What makes a better binder for a MoaD/ThiS family protein? Questions and answers on a minibinder

The target is a MoaD/ThiS family protein from Eubacteriales, and the sequence shown may be one domain of it.

Target sequence: MVSVKLFGALRLRSGLKEYQLEARNLTELFSQLAELSAHTGMEQVTVRELRSCIISINGKQCGPRHALRDGDAVVLLTPASGG

Starting minibinder sequence: QSVIELLEIAKKEAKSEMEYQAMWERIVRRFFRENAGYYSSEQAFNIYMRLSEIGMAALDEIEARNA

Modelled complex:
């Protein structure tokens, strides 16, 4: 299991906040999050949008296809916009 | 005033999560603009992560307050 938290506009638009999910890499994680967003009653988000986030794994910035291990803590940050 | 103090004021003043998010973005963007060139890429990322963690906690508090 990995934990994932979202912050920023994507969190507010999608209703995705925090999950524990099984995923071997970020691509699998993003596919699951995109599917989950269809069921929040808010705006569905895409894998492309999720890949565009600033991505932290265990406090380190990582690329959008990085491998995952059990116990990893993933944070997805929407870049600040509108400024 | 520090960026942390400004975010605390924003948490107290915001009437909704959406309003807080807008305030957070303005405060954080101004902070990095005013400190342009002072931080390495790694330092900037660590600061952004910390400010985002503060923001996540504030959004949870605003949601609970408005429930």
């Amino acid at each position: 299991m990995v934990s994932v938290k979202l912050f920023g506009a994507l969190r507010l638009r999608s209703g995705l906040k925090e999950y524990q999910l099984e995923a071997r890499n970020l691509t699998e994680l993003f596919s699951q999050l995109a599917e989950l967003s269809a069921h929040t009653g808010m705006e569905q988000v895409t894998v492309r949008e999720l890949r565009s986030c600033i991505i932290s794994i265990n406090g380190k910035q990582c690329g959008p296809r990085h491998a995952l291990r059990d116990g990893d803590a993933v944070v997805l940050l929407t870049p600040a916009s509108g400024g | 005033q520090s960026v942390i103090e400004l975010l605390e004021i924003a948490k107290k003043e915001a009437k909704s999560e959406m309003e807080y998010q807008a305030m957070w973005e303005r405060i954080v963007r101004r902070f990095f603009r005013e400190n342009a060139g002072y931080y390495s890429s790694e330092q900037a990322f660590n600061i952004y992560m910390r400010l985002s963690e503060i923001g996540m906690a504030a959004l949870d508090e605003i949601e609970a307050r408005n429930a």

The structures and the binding effects described here are all computed estimates, and only experiments could confirm them.

What happens when arginine 29 to tyrosine, in the binder's second helix, is paired with asparagine 46 to aspartate in its third? The pair is predicted to be tolerated, with binding about unchanged, so the starting design remains the best design so far. Arg29 hydrogen-bonds through its side chain to the backbone of target Ala80 and Ser81. Tyr29 keeps the bond to Ala80 and rests against Ala80 and Gly82, which may offset the lost bond to Ser81. Position 46 only grazes target Gly59 either way. Elsewhere, binder Tyr48 loses some contacts.

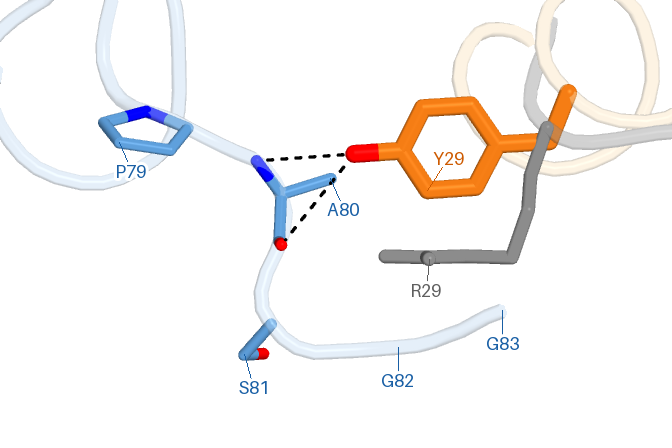
Arginine 29 to tyrosine, with the old side chain in gray, the new one in orange and target residues, including Ala80, Ser81 and Gly82, in blue. Here and below, any dashes link polar atoms that lie close in one sampled model; the description keeps to bonds found in a majority of the models.

Suppose the next step instead combines arginine 29 to serine with methionine 56 to isoleucine, in the third helix. How does binding respond? It is predicted to stay about level, and neither substitution is kept. Ser29 makes no lasting contact with the target, so the hydrogen bonds of Arg29 disappear, and Tyr48 loses its own bonds to the backbone of target Thr78 and Ala80. Ile56 still sits against target Lys5 and Phe7, as Met56 does, plausibly because both side chains are nonpolar. The contacts don't explain why the lost hydrogen bonds cost so little.

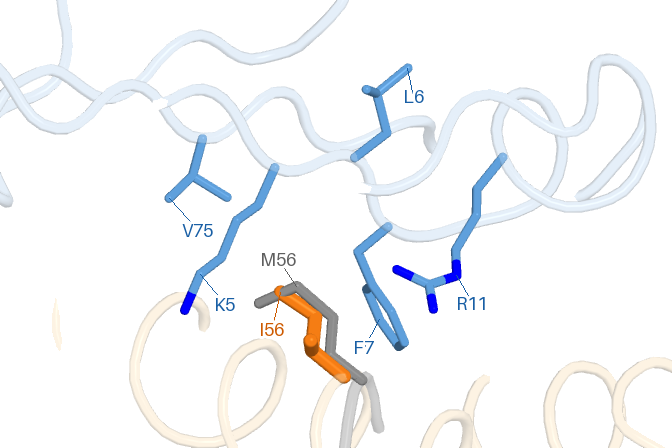
Methionine 56 to isoleucine, drawn with target residues including Lys5, Phe7 and Arg11.

What if arginine 29 to isoleucine is joined by phenylalanine 45 to tyrosine, near the start of the third helix? The modelled interface deteriorates, and the best design so far stands. Ile29 touches target Ala80 but has no polar group with which to replace the hydrogen bonds of Arg29, a likely part of the cost. Phe45 lies against target Ile54, Ser56, Lys60 and Gln61; Tyr45 keeps only Ile54 and Gln61, while adding a side-chain hydrogen bond to the backbone of Gln61. The two effects can't be separated.

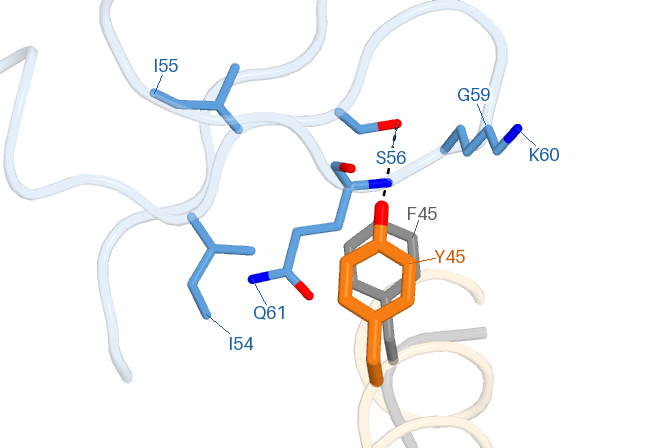
Phenylalanine 45 to tyrosine, shown with target residues including Ile54, Ser56, Lys60 and Gln61.

Now consider methionine 49 to isoleucine with glutamate 63 to lysine, both in the third helix. Does the target accept them? This step is predicted to diminish binding, and both are dropped. In the best design so far, Met49 fills in against target Ser56, Val75 and Leu77, and Glu63 forms a salt bridge with target Lys17. The variant can't be placed reliably on the target, so its contacts are unknown. One plausible factor is charge: a lysine at 63 would face Lys17 with the same sign.

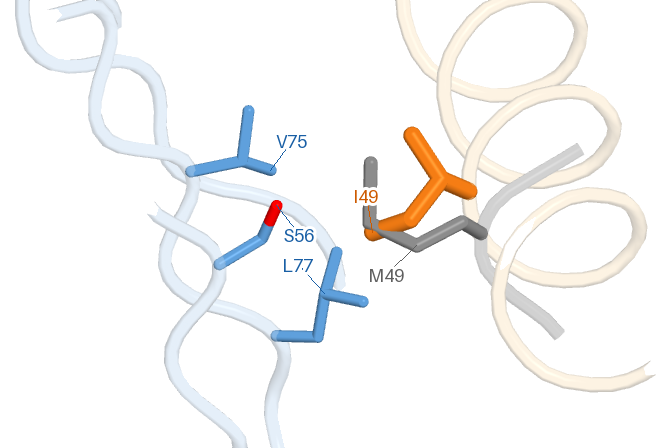
Methionine 49 to isoleucine, with target Ser56, Val75 and Leu77.

How does the design fare with glutamate 25 to lysine, in the second helix, and methionine 56 to glutamate? The pair is predicted to be severely damaging, and the best design so far is unchanged. Glu25 rests on target Ala80, and Met56 on target Lys5 and Phe7. Again the model gives no trustworthy placement for the variant. A full charge beside Phe7, where a nonpolar side chain was, may be unfavorable, but glutamate 25 to lysine could be just as much to blame.

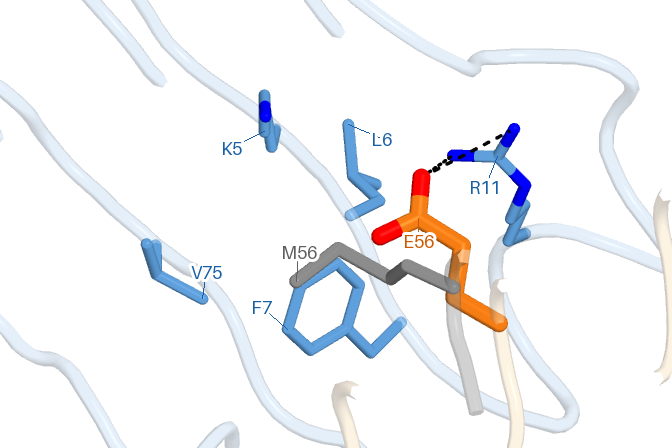
Methionine 56 to glutamate, drawn with target residues including Lys5, Phe7 and Arg11.

Serine 52 to alanine and methionine 56 to arginine come together, one helical turn apart. What is the result? Binding is predicted to weaken, and neither is carried forward. Ser52 touches target Phe7 and Leu77, whereas Ala52 reaches only Phe7. Arg56 keeps Phe7 but gives up Lys5 and lies close to target Arg11. Two positive charges so near each other probably repel. Binder Leu59 also loses its contact with Arg11.

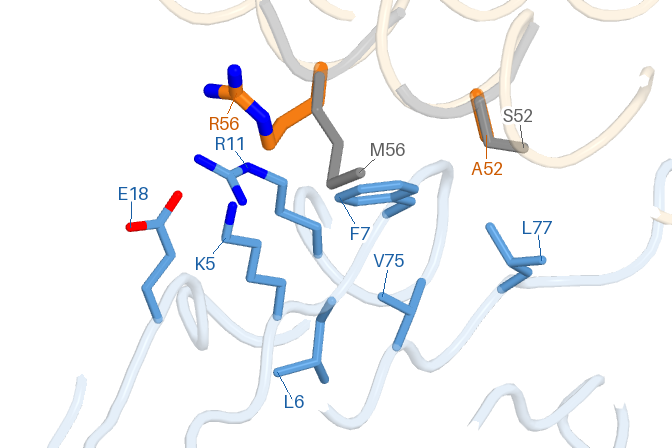
Methionine 56 to arginine and serine 52 to alanine, with target residues including Phe7, Arg11 and Leu77.

Arginine 29 to tyrosine returns, this time beside methionine 56 to asparagine. Where does that lead? The modelled interface improves by a large margin, and both substitutions enter the best design so far. Tyr29 sits against target Ala80. Asn56 still touches Phe7 and now hydrogen-bonds to target Arg11 through both its side chain and its backbone. The polar amide probably suits Arg11 better than methionine, which has nothing comparable to offer. Binder Met18, Gln21 and Glu53 gain contacts, while Trp24 lets go of Phe7. Since tyrosine 29 made little difference in its earlier pairing, asparagine 56 is the likelier contributor, though this isn't proven.

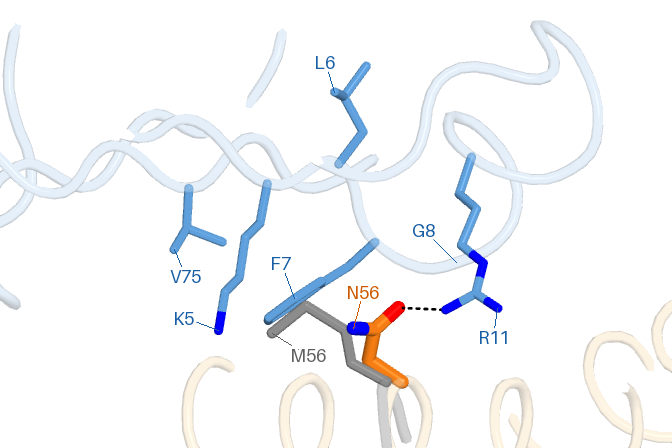
Methionine 56 to asparagine, shown with target residues including Lys5, Phe7 and Arg11.

Can substitutions away from the target matter? This step tests isoleucine 4 to threonine, in the first helix, with tryptophan 24 to phenylalanine, in the second. The pair is predicted to be advantageous, and both are adopted. Neither position has a lasting target contact before or after. Binder Tyr48 gains a contact with target Thr78, while Tyr29 loses Ala80. These small shifts don't explain the gain; an effect within the binder itself is possible, but the contacts can't show it.

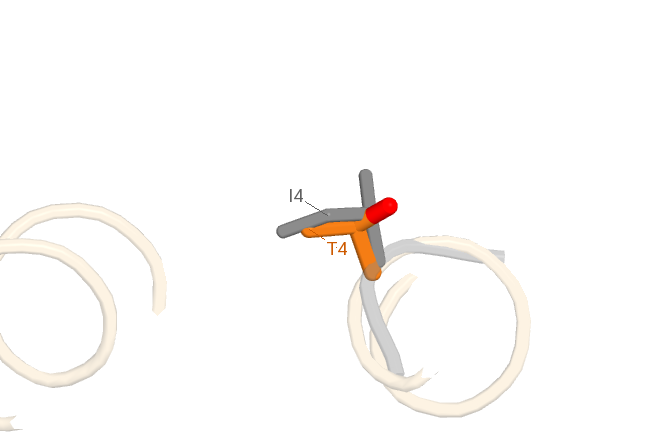
Isoleucine 4 to threonine, with no target residue close enough to be drawn.

What follows from glutamate 53 to threonine and leucine 59 to phenylalanine, both in the third helix? Predicted binding falls sharply, and the best design so far keeps its glutamate and leucine. Glu53 rests on target Phe7, which Thr53 only grazes. Phe59 retains Leu59's contacts with target Arg11 and Leu12 and adds Gly8, yet Asn56 loses its backbone bond to Arg11, and Asp60 its salt bridges with Arg11 and Lys17. The bulkier ring may disturb its neighbors, though threonine 53 could share the blame.

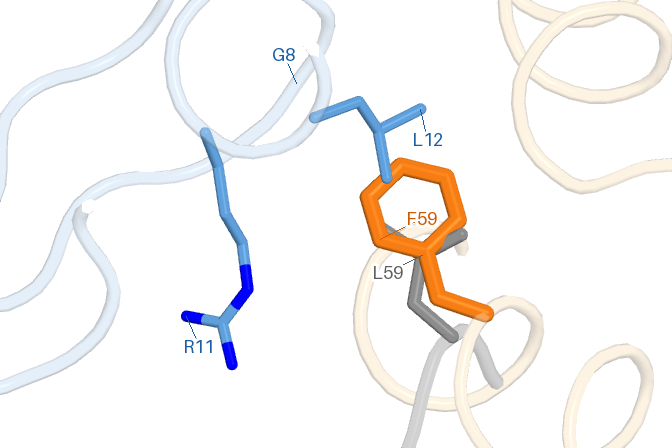
Leucine 59 to phenylalanine, with target Gly8, Arg11 and Leu12.

Next, methionine 23 to arginine is tried with asparagine 46 to aspartate, seen earlier in other company. Does the pair help? It is predicted to boost binding, and both become part of the best design so far. Position 23 has no lasting target contact, and position 46 still only brushes Gly59. The visible gains lie elsewhere: Glu25 settles on target Ala80 and hydrogen-bonds through its side chain to the backbone of Ser81, and Val28 also meets Ala80. Why these distant substitutions would bring that about isn't clear from the contacts.

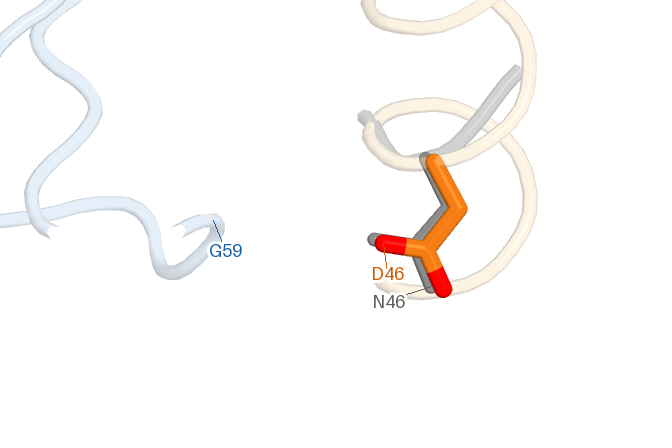
Asparagine 46 to aspartate, drawn with target Gly59.

Two acidic residues are then replaced: glutamate 17 to methionine and glutamate 53 to lysine. How much does the design depend on them? Very little in this pairing: the step is predicted to be tolerated, with no real change, so the glutamates stay. Met17 touches target Leu12 as Glu17 does, and Lys53 touches Phe7 as Glu53 does. Preserved contacts are the likely reason, since all four side chains are long enough to reach.

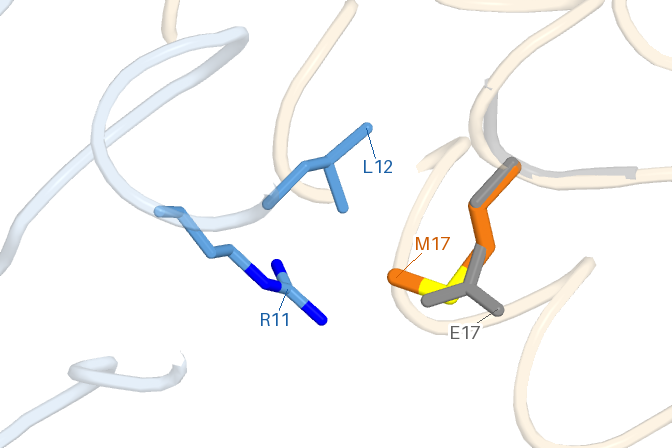
Glutamate 17 to methionine, shown with target Arg11 and Leu12.

What does tyrosine 29 to arginine, a return to the original residue, do alongside glutamate 63 to leucine? The modelled interface deteriorates, and the best design so far is retained. Tyr29 lies against target Ala80, Ser81 and Gly82; Arg29 offers a hydrogen bond to the backbone of Ser81 instead. Leu63 merely skims Arg11, and being uncharged it can't replace Glu63's salt bridges with Arg11 and Lys17, a probable cost. The contacts of Glu25 and Val28 with Ala80 vanish too.

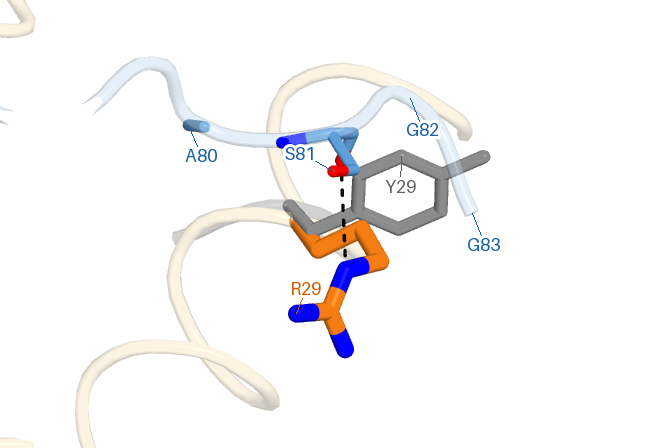
Tyrosine 29 to arginine, with target residues including Ala80, Ser81 and Gly82.

And if glutamate 17 becomes arginine while arginine 26 becomes lysine, both in the second helix? The step is predicted to be badly damaging, and neither is kept. Glu17 touches target Leu12, and Arg26 only grazes Ser81 and Gly82. The variant has no dependable modelled position, so its new contacts can't be read. Arginine at 17 would bring positive charge near target Arg11, next to Leu12, which may contribute.

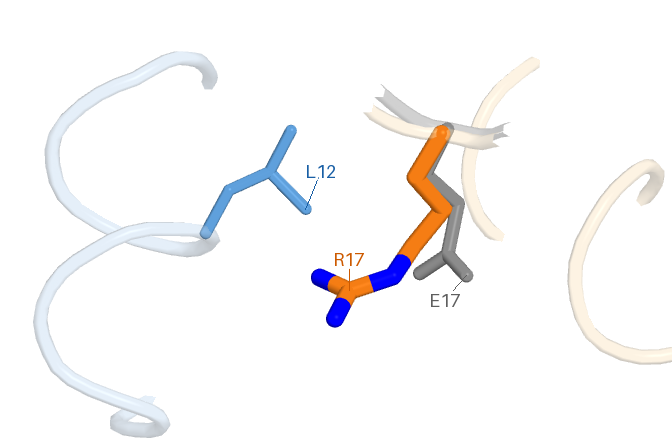
Glutamate 17 to arginine, laid onto the earlier design's pose, with target Leu12.

Would acid do better than amide? Asparagine 56 to aspartate is tested with arginine 26 to glutamate. Binding is predicted to weaken, and the best design so far keeps Asn56 and Arg26. Asp56 still touches Phe7, keeps the backbone hydrogen bond to Arg11 and gains a salt bridge with it. Glu26 only grazes the target, as Arg26 does. Glu63 loses its salt bridge with Lys17, but the contacts don't fully explain the decline.

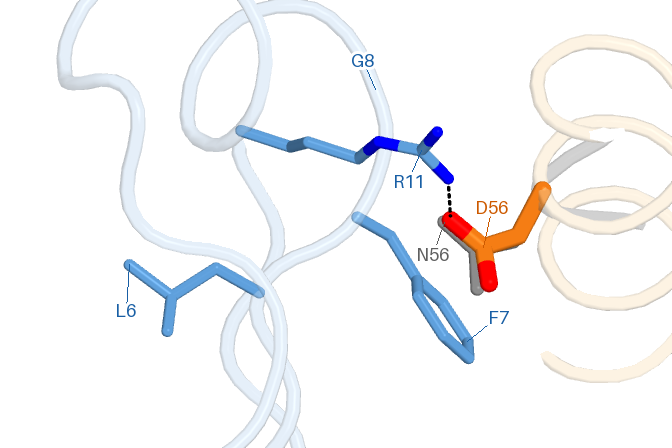
Asparagine 56 to aspartate, drawn with target Leu6, Phe7, Gly8 and Arg11.

Glutamate 17 to glutamine now accompanies glutamate 63 to arginine. What becomes of the interface? It is predicted to suffer a large loss of binding, and both are rejected. Gln17 holds on to Leu12, so contact there survives. Arg63, however, replaces two salt bridges with a positive charge close to Lys17, and repulsion is a reasonable explanation. Asn56 and Gln21 pick up contacts, but Glu25 loses its bond to Ser81 and Asn56 its side-chain bond to Arg11.

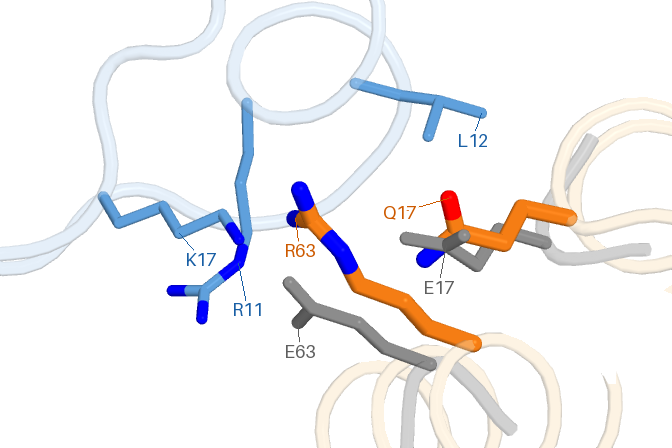
Glutamate 63 to arginine and glutamate 17 to glutamine, with target Arg11, Leu12 and Lys17.

Is a larger aromatic residue at 29 useful? Tyrosine 29 to tryptophan is paired with glutamate 63 to aspartate. The step is predicted to be damaging, and the best design so far is unaltered. Trp29 keeps target Ser81 and Gly82 but loses Ala80. Asp63 has the right charge but no lasting target contact, probably because its side chain is shorter. Glu17 gains a salt bridge with Arg11, which evidently doesn't compensate in the prediction.

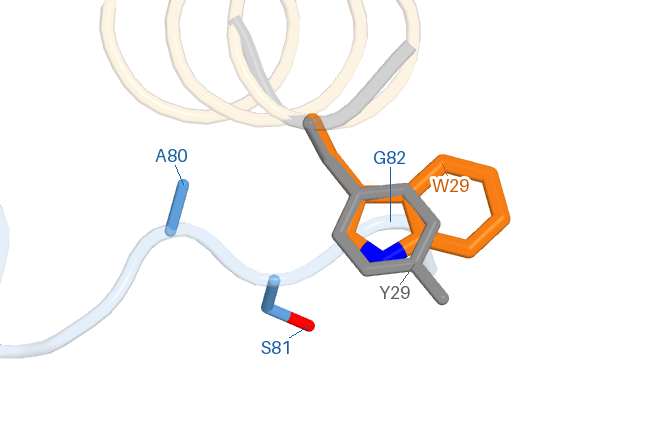
Tyrosine 29 to tryptophan, shown with target Ala80, Ser81 and Gly82.

Leucine 59 to phenylalanine reappears, now with glutamate 25 to aspartate. Does a new partner change the picture? Predicted binding again drops steeply, and neither substitution is accepted. Asp25 only brushes Ala80 and Ser81 and loses Glu25's hydrogen bond to the Ser81 backbone, perhaps because it is shorter. Phe59 again adds Gly8 to Arg11 and Leu12, while Asn56 loses its side-chain bond to Arg11. The two causes remain entangled.

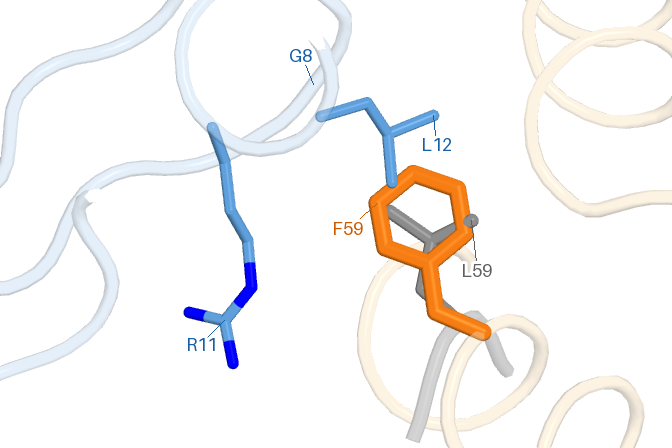
Leucine 59 to phenylalanine beside target Gly8, Arg11 and Leu12.

Which design is the overall best? It is the one carrying threonine 4, arginine 23, phenylalanine 24, tyrosine 29, aspartate 46 and asparagine 56, and it is predicted to bind far better than the start.

Overall best sequence: QSVTELLEIAKKEAKSEMEYQARFERIVYRFFRENAGYYSSEQAFDIYMRLSEIGNAALDEIEARNA

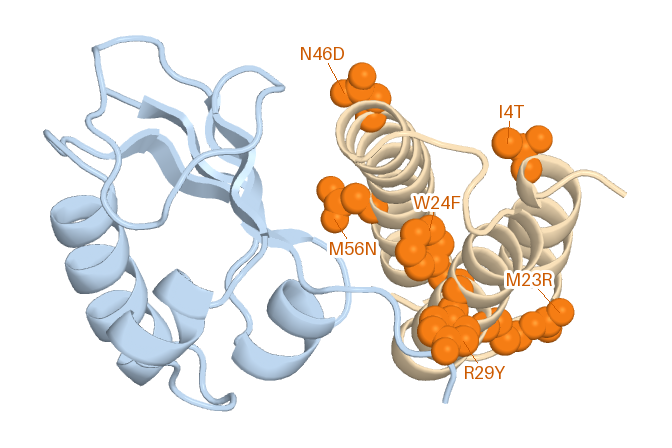
The whole complex, with the target in pale blue, the binder in pale orange and the side chains that differ from the start as orange spheres.

What, then, does this target want from a binder? The predictions favor two helices that share the work. Around target Phe7, Arg11 and Leu12, they favor asparagine at 56, which touches Phe7 and hydrogen-bonds to Arg11; isoleucine was tolerated in place of the original methionine, while every design with a charged residue there fared worse. Leucine suits 59, and both pairs containing phenylalanine did very badly. Glutamate suits 63, near Lys17 and Arg11: lysine, arginine, leucine and aspartate all came in weaker designs, though always with a partner. Position 17 seems to need reach to Leu12 more than a negative charge, since methionine was tolerated, but arginine is best avoided.

Along target residues 78 to 82, tyrosine at 29 and glutamate at 25 are favored, the latter long enough to bond to the Ser81 backbone. Tyr48, never varied, reaches the same stretch. Against Ile54, Ser56, Val75 and Leu77, the predictions favor keeping nonpolar Phe45 and Met49, though their replacements were tested only in pairs. Above all, avoid adding positive charge near Arg11 and Lys17, and don't assume that an extra contact means better predicted binding.